The starting design is a 79-residue minibinder that lies against the helices of Protein FAM136A from Polarella glacialis. Its second helix makes most of the contacts, helped by the third helix and nearby loops. All structures and binding effects described here are computational estimates that still await testing in the lab.

Target: MDDVQKFTKLVEDLQSRVQVQMLPSEKKMAQCALDCYNVPTDYNAVHRCVEGCQNQMQQVAKRVSGEFESLQGSVQACQQSVIKRLEPKFENARSDPEAQKALTVEFENGARRCIKDAEPLLGEMEARVKNILR

Starting binder: MSKIDEFLEEVEKQLEKSDMTEKQKKITLNRAKDAAKLFYAKGADTEEGVKELVEMLKRLNPMVDPEIFDKALEGFLAR

In silico complex, binder last:
Amino acid sequence: MDDVQKFTKLVEDLQSRVQVQMLPSEKKMAQCALDCYNVPTDYNAVHRCVEGCQNQMQQVAKRVSGEFESLQGSVQACQQSVIKRLEPKFENARSDPEAQKALTVEFENGARRCIKDAEPLLGEMEARVKNILR
Amino acid sequence: MSKIDEFLEEVEKQLEKSDMTEKQKKITLNRAKDAAKLFYAKGADTEEGVKELVEMLKRLNPMVDPEIFDKALEGFLAR
Repeated sequence: MDDVQKFTKLVEDLQSRVQVQMLPSEKKMAQCALDCYNVPTDYNAVHRCVEGCQNQMQQVAKRVSGEFESLQGSVQACQQSVIKRLEPKFENARSDPEAQKALTVEFENGARRCIKDAEPLLGEMEARVKNILR
Repeated sequence: MSKIDEFLEEVEKQLEKSDMTEKQKKITLNRAKDAAKLFYAKGADTEEGVKELVEMLKRLNPMVDPEIFDKALEGFLAR
């Protein structure tokens, strides 16, 4: 399994665990909304109560998805620095296919390193997600 | 419009159909544009260059469903 496939599997497994870990929060939101109907005064008051319950769950979901967004952004920023270093070298090698091949390997290696460097972040990320979901 | 630009339009279309967050869509599109710069720089604004770019994007974006890039390629080839 190459480094990209390994990282993909690790993130997919984490996403699956997080989905299960979200279920108690989803249950809380459902109970919150159900309770809004226990004291019906008018349609709009019940509706606003339900919306408040949904907003609480949305904030939890945003914090969790924010962790995945941050991970993706970290890999992108690392790979962008590789591109910025190599782009002028590709331009200078435009008429040199062997140099282009070597630069492509250098880019692939640098971009793959960015993915390898992100692997240790997954454990800390899972811990933060568990704290969000407590 | 260049061939790579046509492909990037198809990537954007596929991202808009996806259930990724807006921030993830933006990160992904910006990443595709960054990789495209390398293909422009090496003079590979061709159908074969786009096919190579697709394989590179799939390898280097492990948090993105590869079907997004495959369907964008299908849309590009259908033009």

The binder's helix 2 runs from the target's polar E69, Q72 and Q76 toward its hydrophobic I83, F90 and F107. Helix 3 also meets the target's F107, and the loop after it reaches the target's F7, V11 and F68.

## Candidate 1: K37L

The binder's K37, in helix 2, rests against the target's E87. With leucine there, the design ranks lower. L37 only grazes E87, and a neutral, greasy side chain is probably a poorer neighbor for glutamate than lysine is. The starting design remains the current lead.

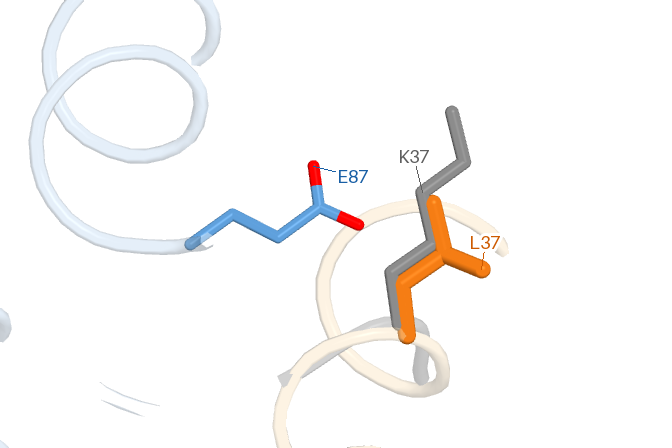
K37L beside the target's E87, with the old side chain in gray, the new one in orange and target residues in blue. The close-ups each come from a single predicted structure, whose polar contacts are dashed; only those that persist from model to model count as bonds in the text.

## Candidate 2: A41V

Farther along helix 2, A41 touches the target's F90 and E91 and makes a backbone hydrogen bond to its R94. Valine is predicted to be neutral and is not kept. It still meets F90 and E91, but the R94 bonds from binder positions 40 and 41 disappear, as do neighboring contacts with E87. The ranking seems insensitive to these losses.

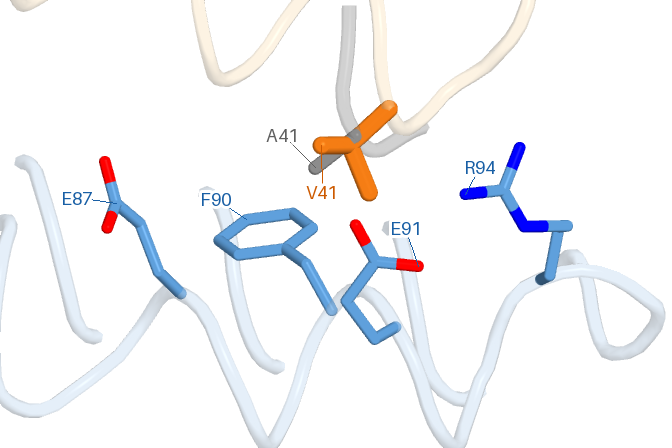
A41V with the target's E87, F90, E91 and R94.

## Candidate 3: A41D

Aspartate now replaces the same alanine next to the target's F90, E91 and R94. Predicted affinity holds level, so the lead stands. D41 merely brushes the target's R94 and Q100, and the binder's Y40 loses its R94 bond, while its M63 gains contact with the target's F7. Position 41 apparently contributes little.

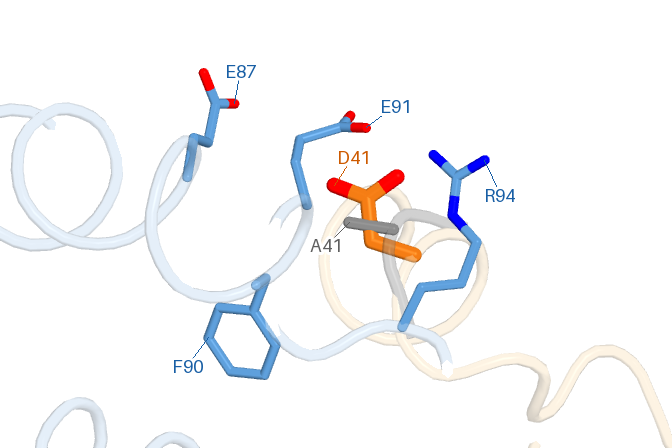
A41D with the target's E87, F90, E91 and R94.

## Candidate 4: K23D

Early in helix 2, K23 lies against the target's E69. Aspartate here is predicted to be strongly deleterious and is dropped. The binder can no longer be placed reliably, so its new contacts are unknown. Repulsion between the new negative charge and E69 is a plausible cause.

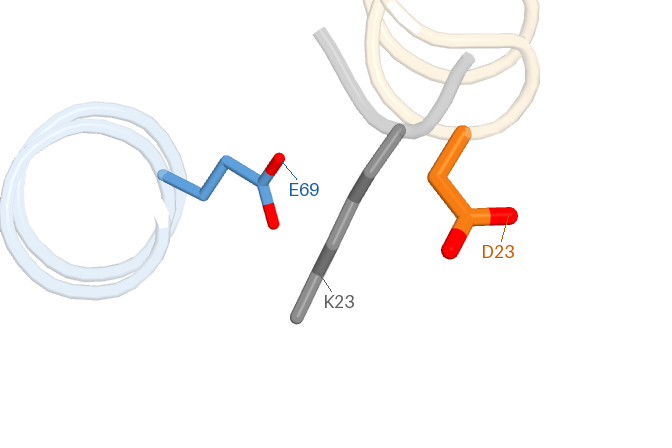
K23D next to the target's E69.

## Candidate 5: Y40H

The binder's Y40 hydrogen-bonds to the target's R94 through its backbone. The histidine version ranks alongside the current lead and does not displace it. H40 makes the same bond, as is reasonable for a contact that does not use the side chain.

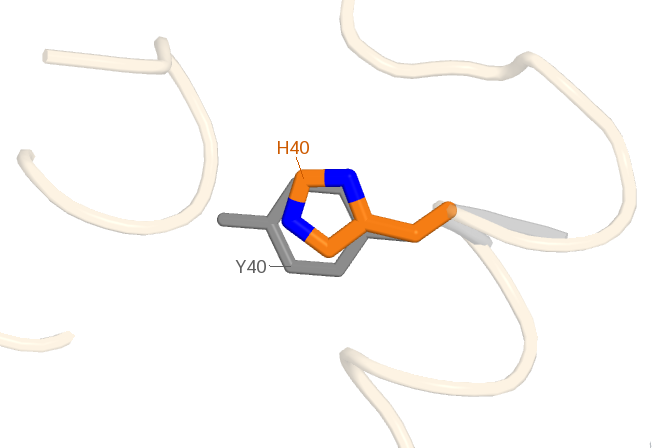
Y40H, with no target residue near enough to be drawn.

## Candidate 6: Q24Y

Q24, in helix 2, sits against the target's E69 and Q72. Replacing it with tyrosine is expected to reduce affinity, and glutamine stays. No dependable binding arrangement emerges, though a rigid ring may simply fit this polar spot less well than a flexible amide.

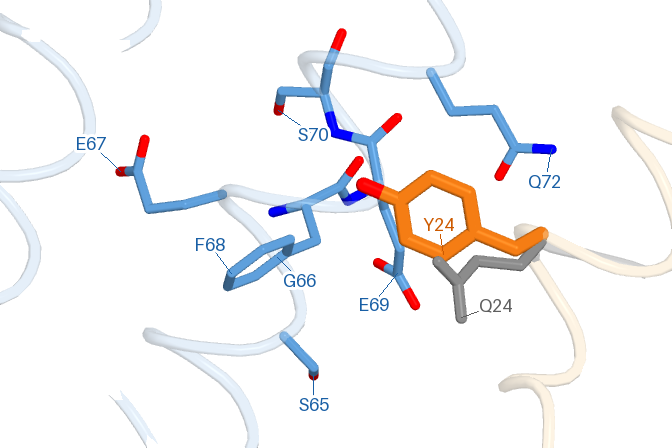
Q24Y laid onto the earlier design's pose, with target residues S65 through S70 and Q72.

## Candidate 7: K42N

The binder's K42 contacts the target's F90 and Q100, and its backbone hydrogen-bonds to Q100. With asparagine, predicted affinity falls sharply and the candidate is discarded. Its position on the target is uncertain. Lysine's long hydrocarbon stem may give F90 a partner that short, polar asparagine cannot.

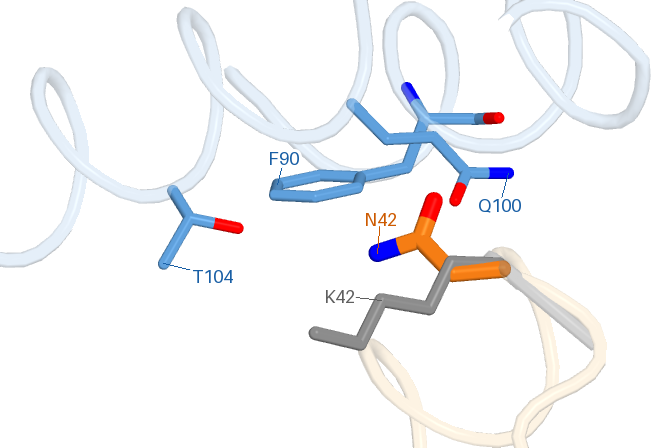
K42N laid onto the earlier design's pose, with the target's F90, Q100 and T104.

## Candidate 8: D34E

Midway along helix 2, D34 touches the target's I83. Lengthening it to glutamate is predicted to be neutral, leaving the lead unchanged. E34 meets the target's Q80 instead, and the binder's Y40 loses its R94 bond. One modest contact seems to substitute for another.

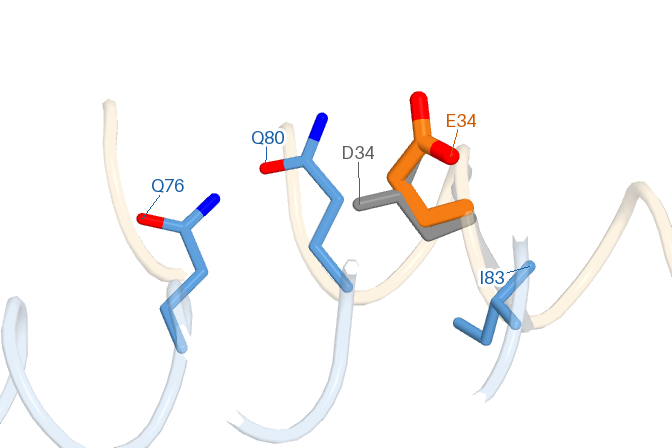
D34E with the target's Q76, Q80 and I83.

## Candidate 9: A35L

The next binder residue, A35, only just reaches the target's I83. With leucine, the design is predicted to bind more tightly and becomes the current lead. L35 nestles against the target's I83 and F107, likely filling hydrophobic space that alanine leaves open. The binder's R31 also gains a hydrogen bond to the backbone of the target's Q76.

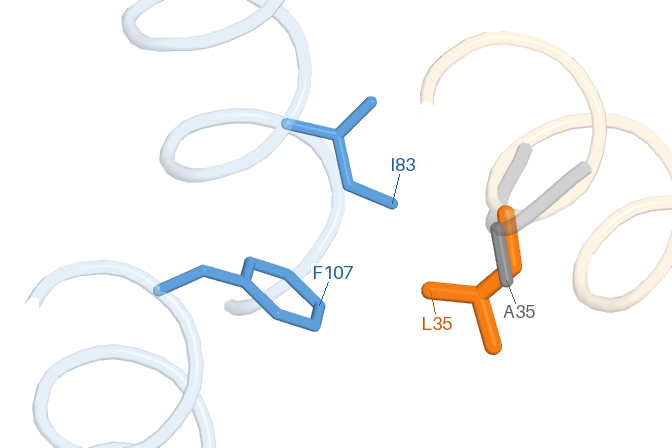
A35L with the target's I83 and F107.

## Candidate 10: L53F

L53, in helix 3, has no lasting contact with the target. Phenylalanine in its place ranks below the A35L lead and is set aside. F53 makes no lasting contact either, so the interface does not explain the result. The larger ring might disturb the binder's own packing.

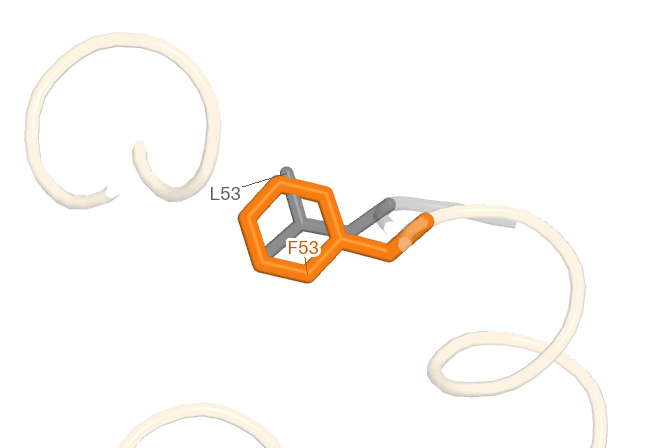
L53F, with no target residue within drawing range.

## Candidate 11: Q24H

Histidine is next to replace the binder's Q24, which touches the target's E69 and Q72. This candidate is predicted to bind much more weakly and is not carried forward. H24 hydrogen-bonds to Q72 but leaves E69. The binder's D34 and A41 gain contacts, yet its T28 loses a bond to the target's Q72, and its I27 and R31 lose contacts with Q76. Together with the tyrosine result, this suggests that a ring here unsettles the fit of helix 2.

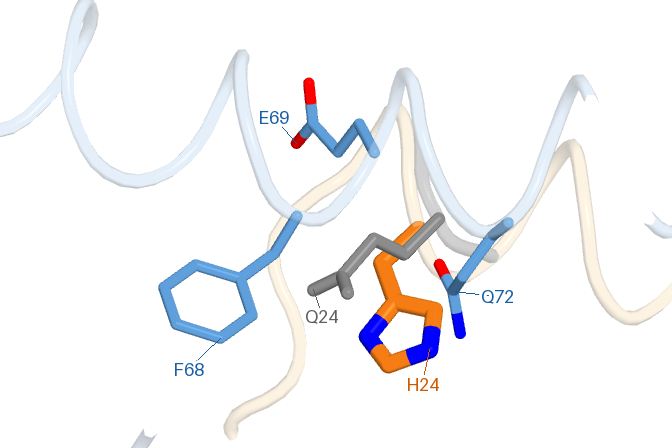
Q24H with the target's F68, E69 and Q72.

## Candidate 12: I27V

I27, in helix 2, leans on the target's Q72 and Q76. Trimming it to valine is predicted to be deleterious, so isoleucine stays. V27 touches the same residues, and the contacts alone do not account for the drop. With one carbon fewer, it may cover them less fully.

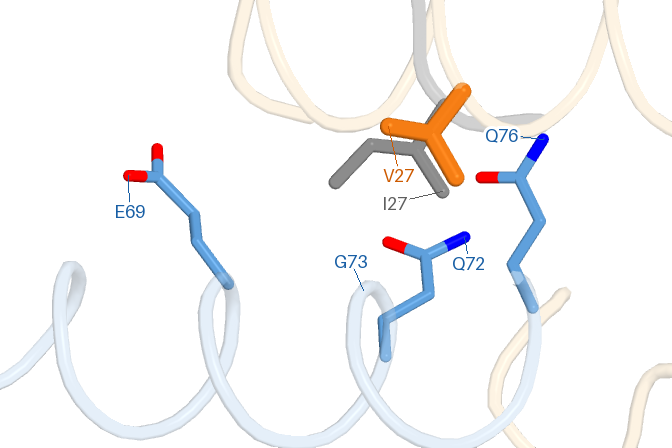
I27V with the target's E69, Q72, G73 and Q76.

## Candidate 13: A41W

In the current lead, the binder's A41 holds a backbone hydrogen bond to the target's R94. Tryptophan leaves predicted affinity essentially unchanged and is not adopted. W41 gives up that bond and lies against the target's E87 and F90. With branched, acidic and bulky replacements all tolerated, this position looks permissive.

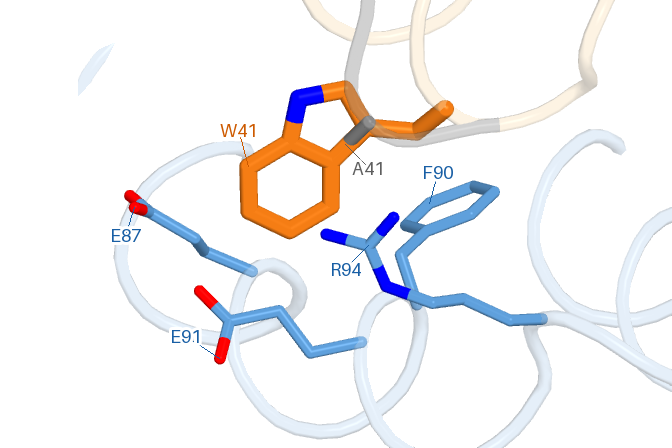
A41W with the target's E87, F90, E91 and R94.

## Candidate 14: M56V

In helix 3, M56 touches the target's F107 and E108. Valine is predicted to be neutral, and the lead keeps methionine. V56 loses E108 but retains F107, suggesting that the hydrophobic contact is the more useful one.

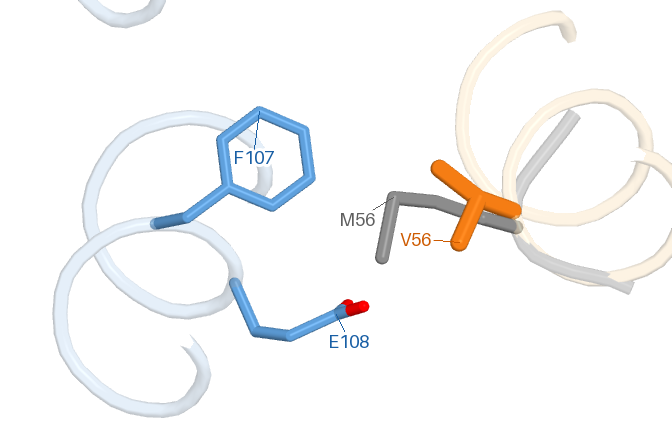
M56V with the target's F107 and E108.

## Candidate 15: L60I

One turn along, the binder's L60 rests on the target's F107 and A111. Isoleucine is expected to enhance affinity, and it joins A35L in the current lead. I60 keeps both contacts and adds the target's Q79, including a hydrogen bond from its own backbone. The binder's P62 trades packing against the target's T8 for a backbone hydrogen bond to it, and the binder's R59 is no longer close to the like-charged target residue R112. The different branching may reseat this end of helix 3.

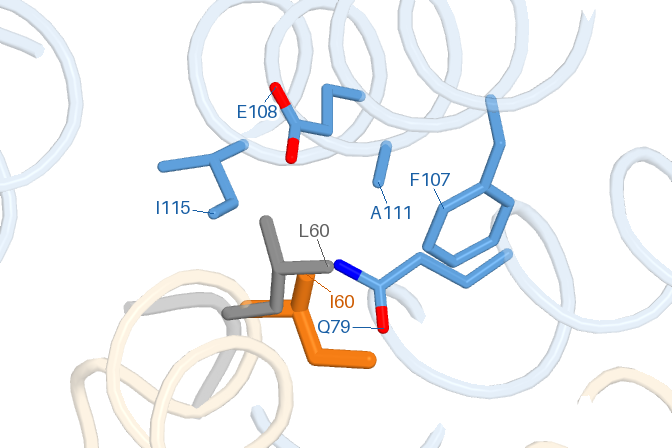
L60I with the target's Q79, F107, E108, A111 and I115.

## Candidate 16: R31S

R31, in helix 2, lies against the target's Q76 and Q79, hydrogen-bonding to Q79 and to the backbone of Q76. With serine, predicted affinity rises substantially, and the replacement is kept. S31 hardly reaches Q76, but the binder's Q24 now hydrogen-bonds to the target's Q72, and its D34 to Q76 and Q80. The binder's M56 loses contact with the target's E108. Despite its own bonds, the bulky arginine may have kept its neighbors from settling against these glutamines.

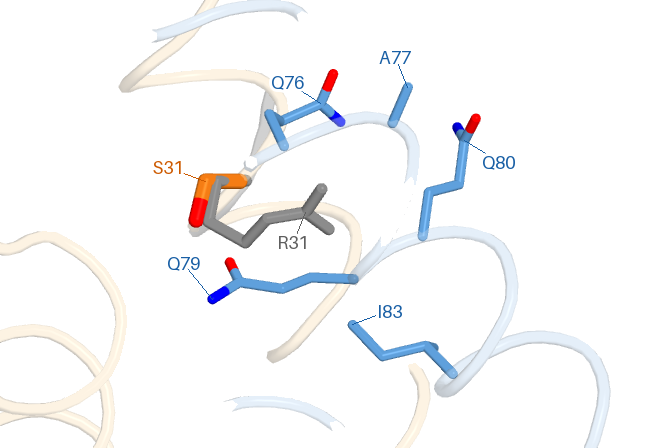
R31S with the target's Q76, A77, Q79, Q80 and I83.

## The final design and what the target wants

The best design carries A35L, L60I and R31S. It ranks far higher than the start, and its interface is predicted with confidence.

Final binder: MSKIDEFLEEVEKQLEKSDMTEKQKKITLNSAKDLAKLFYAKGADTEEGVKELVEMLKRINPMVDPEIFDKALEGFLAR

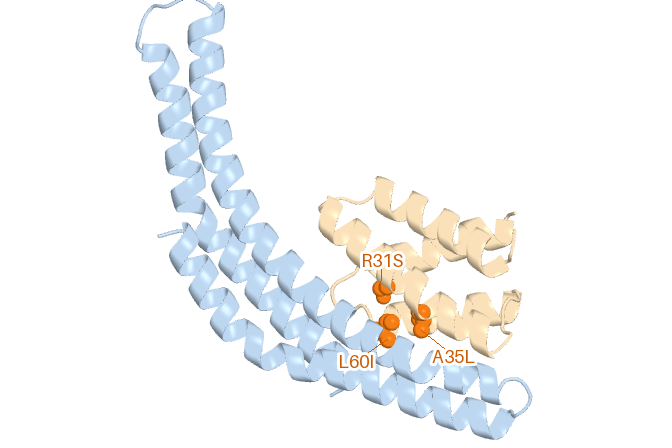
The final complex, with the target in pale blue, the binder in pale orange and side chains that differ from the start as orange spheres.

The predictions favor hydrophobic side chains around the target's F107: leucine at binder position 35, isoleucine at 60, and methionine or valine at 56. The binder's L38 also covers the target's I83, L86 and F90, its P62 and M63 meet the patch around the target's F7, and its R59 forms a salt bridge with the target's E108, although none of these binder residues is varied here.

Along the target's polar stretch from E69 to Q80, the predictions favor a close, hydrogen-bonded fit. The binder's T21, Q24, T28 and D34 supply the bonds, with isoleucine at 27 and a small serine at 31. Lysine is preferred to the alternatives tried at binder positions 23, 37 and 42, beside the target's E69, E87 and F90 respectively, while positions 40 and 41 tolerate change.

The predictions argue against an acid at binder position 23, a ring at 24, shorter side chains at 27 and 42, leucine at 37, phenylalanine at 53 and a long arginine at 31.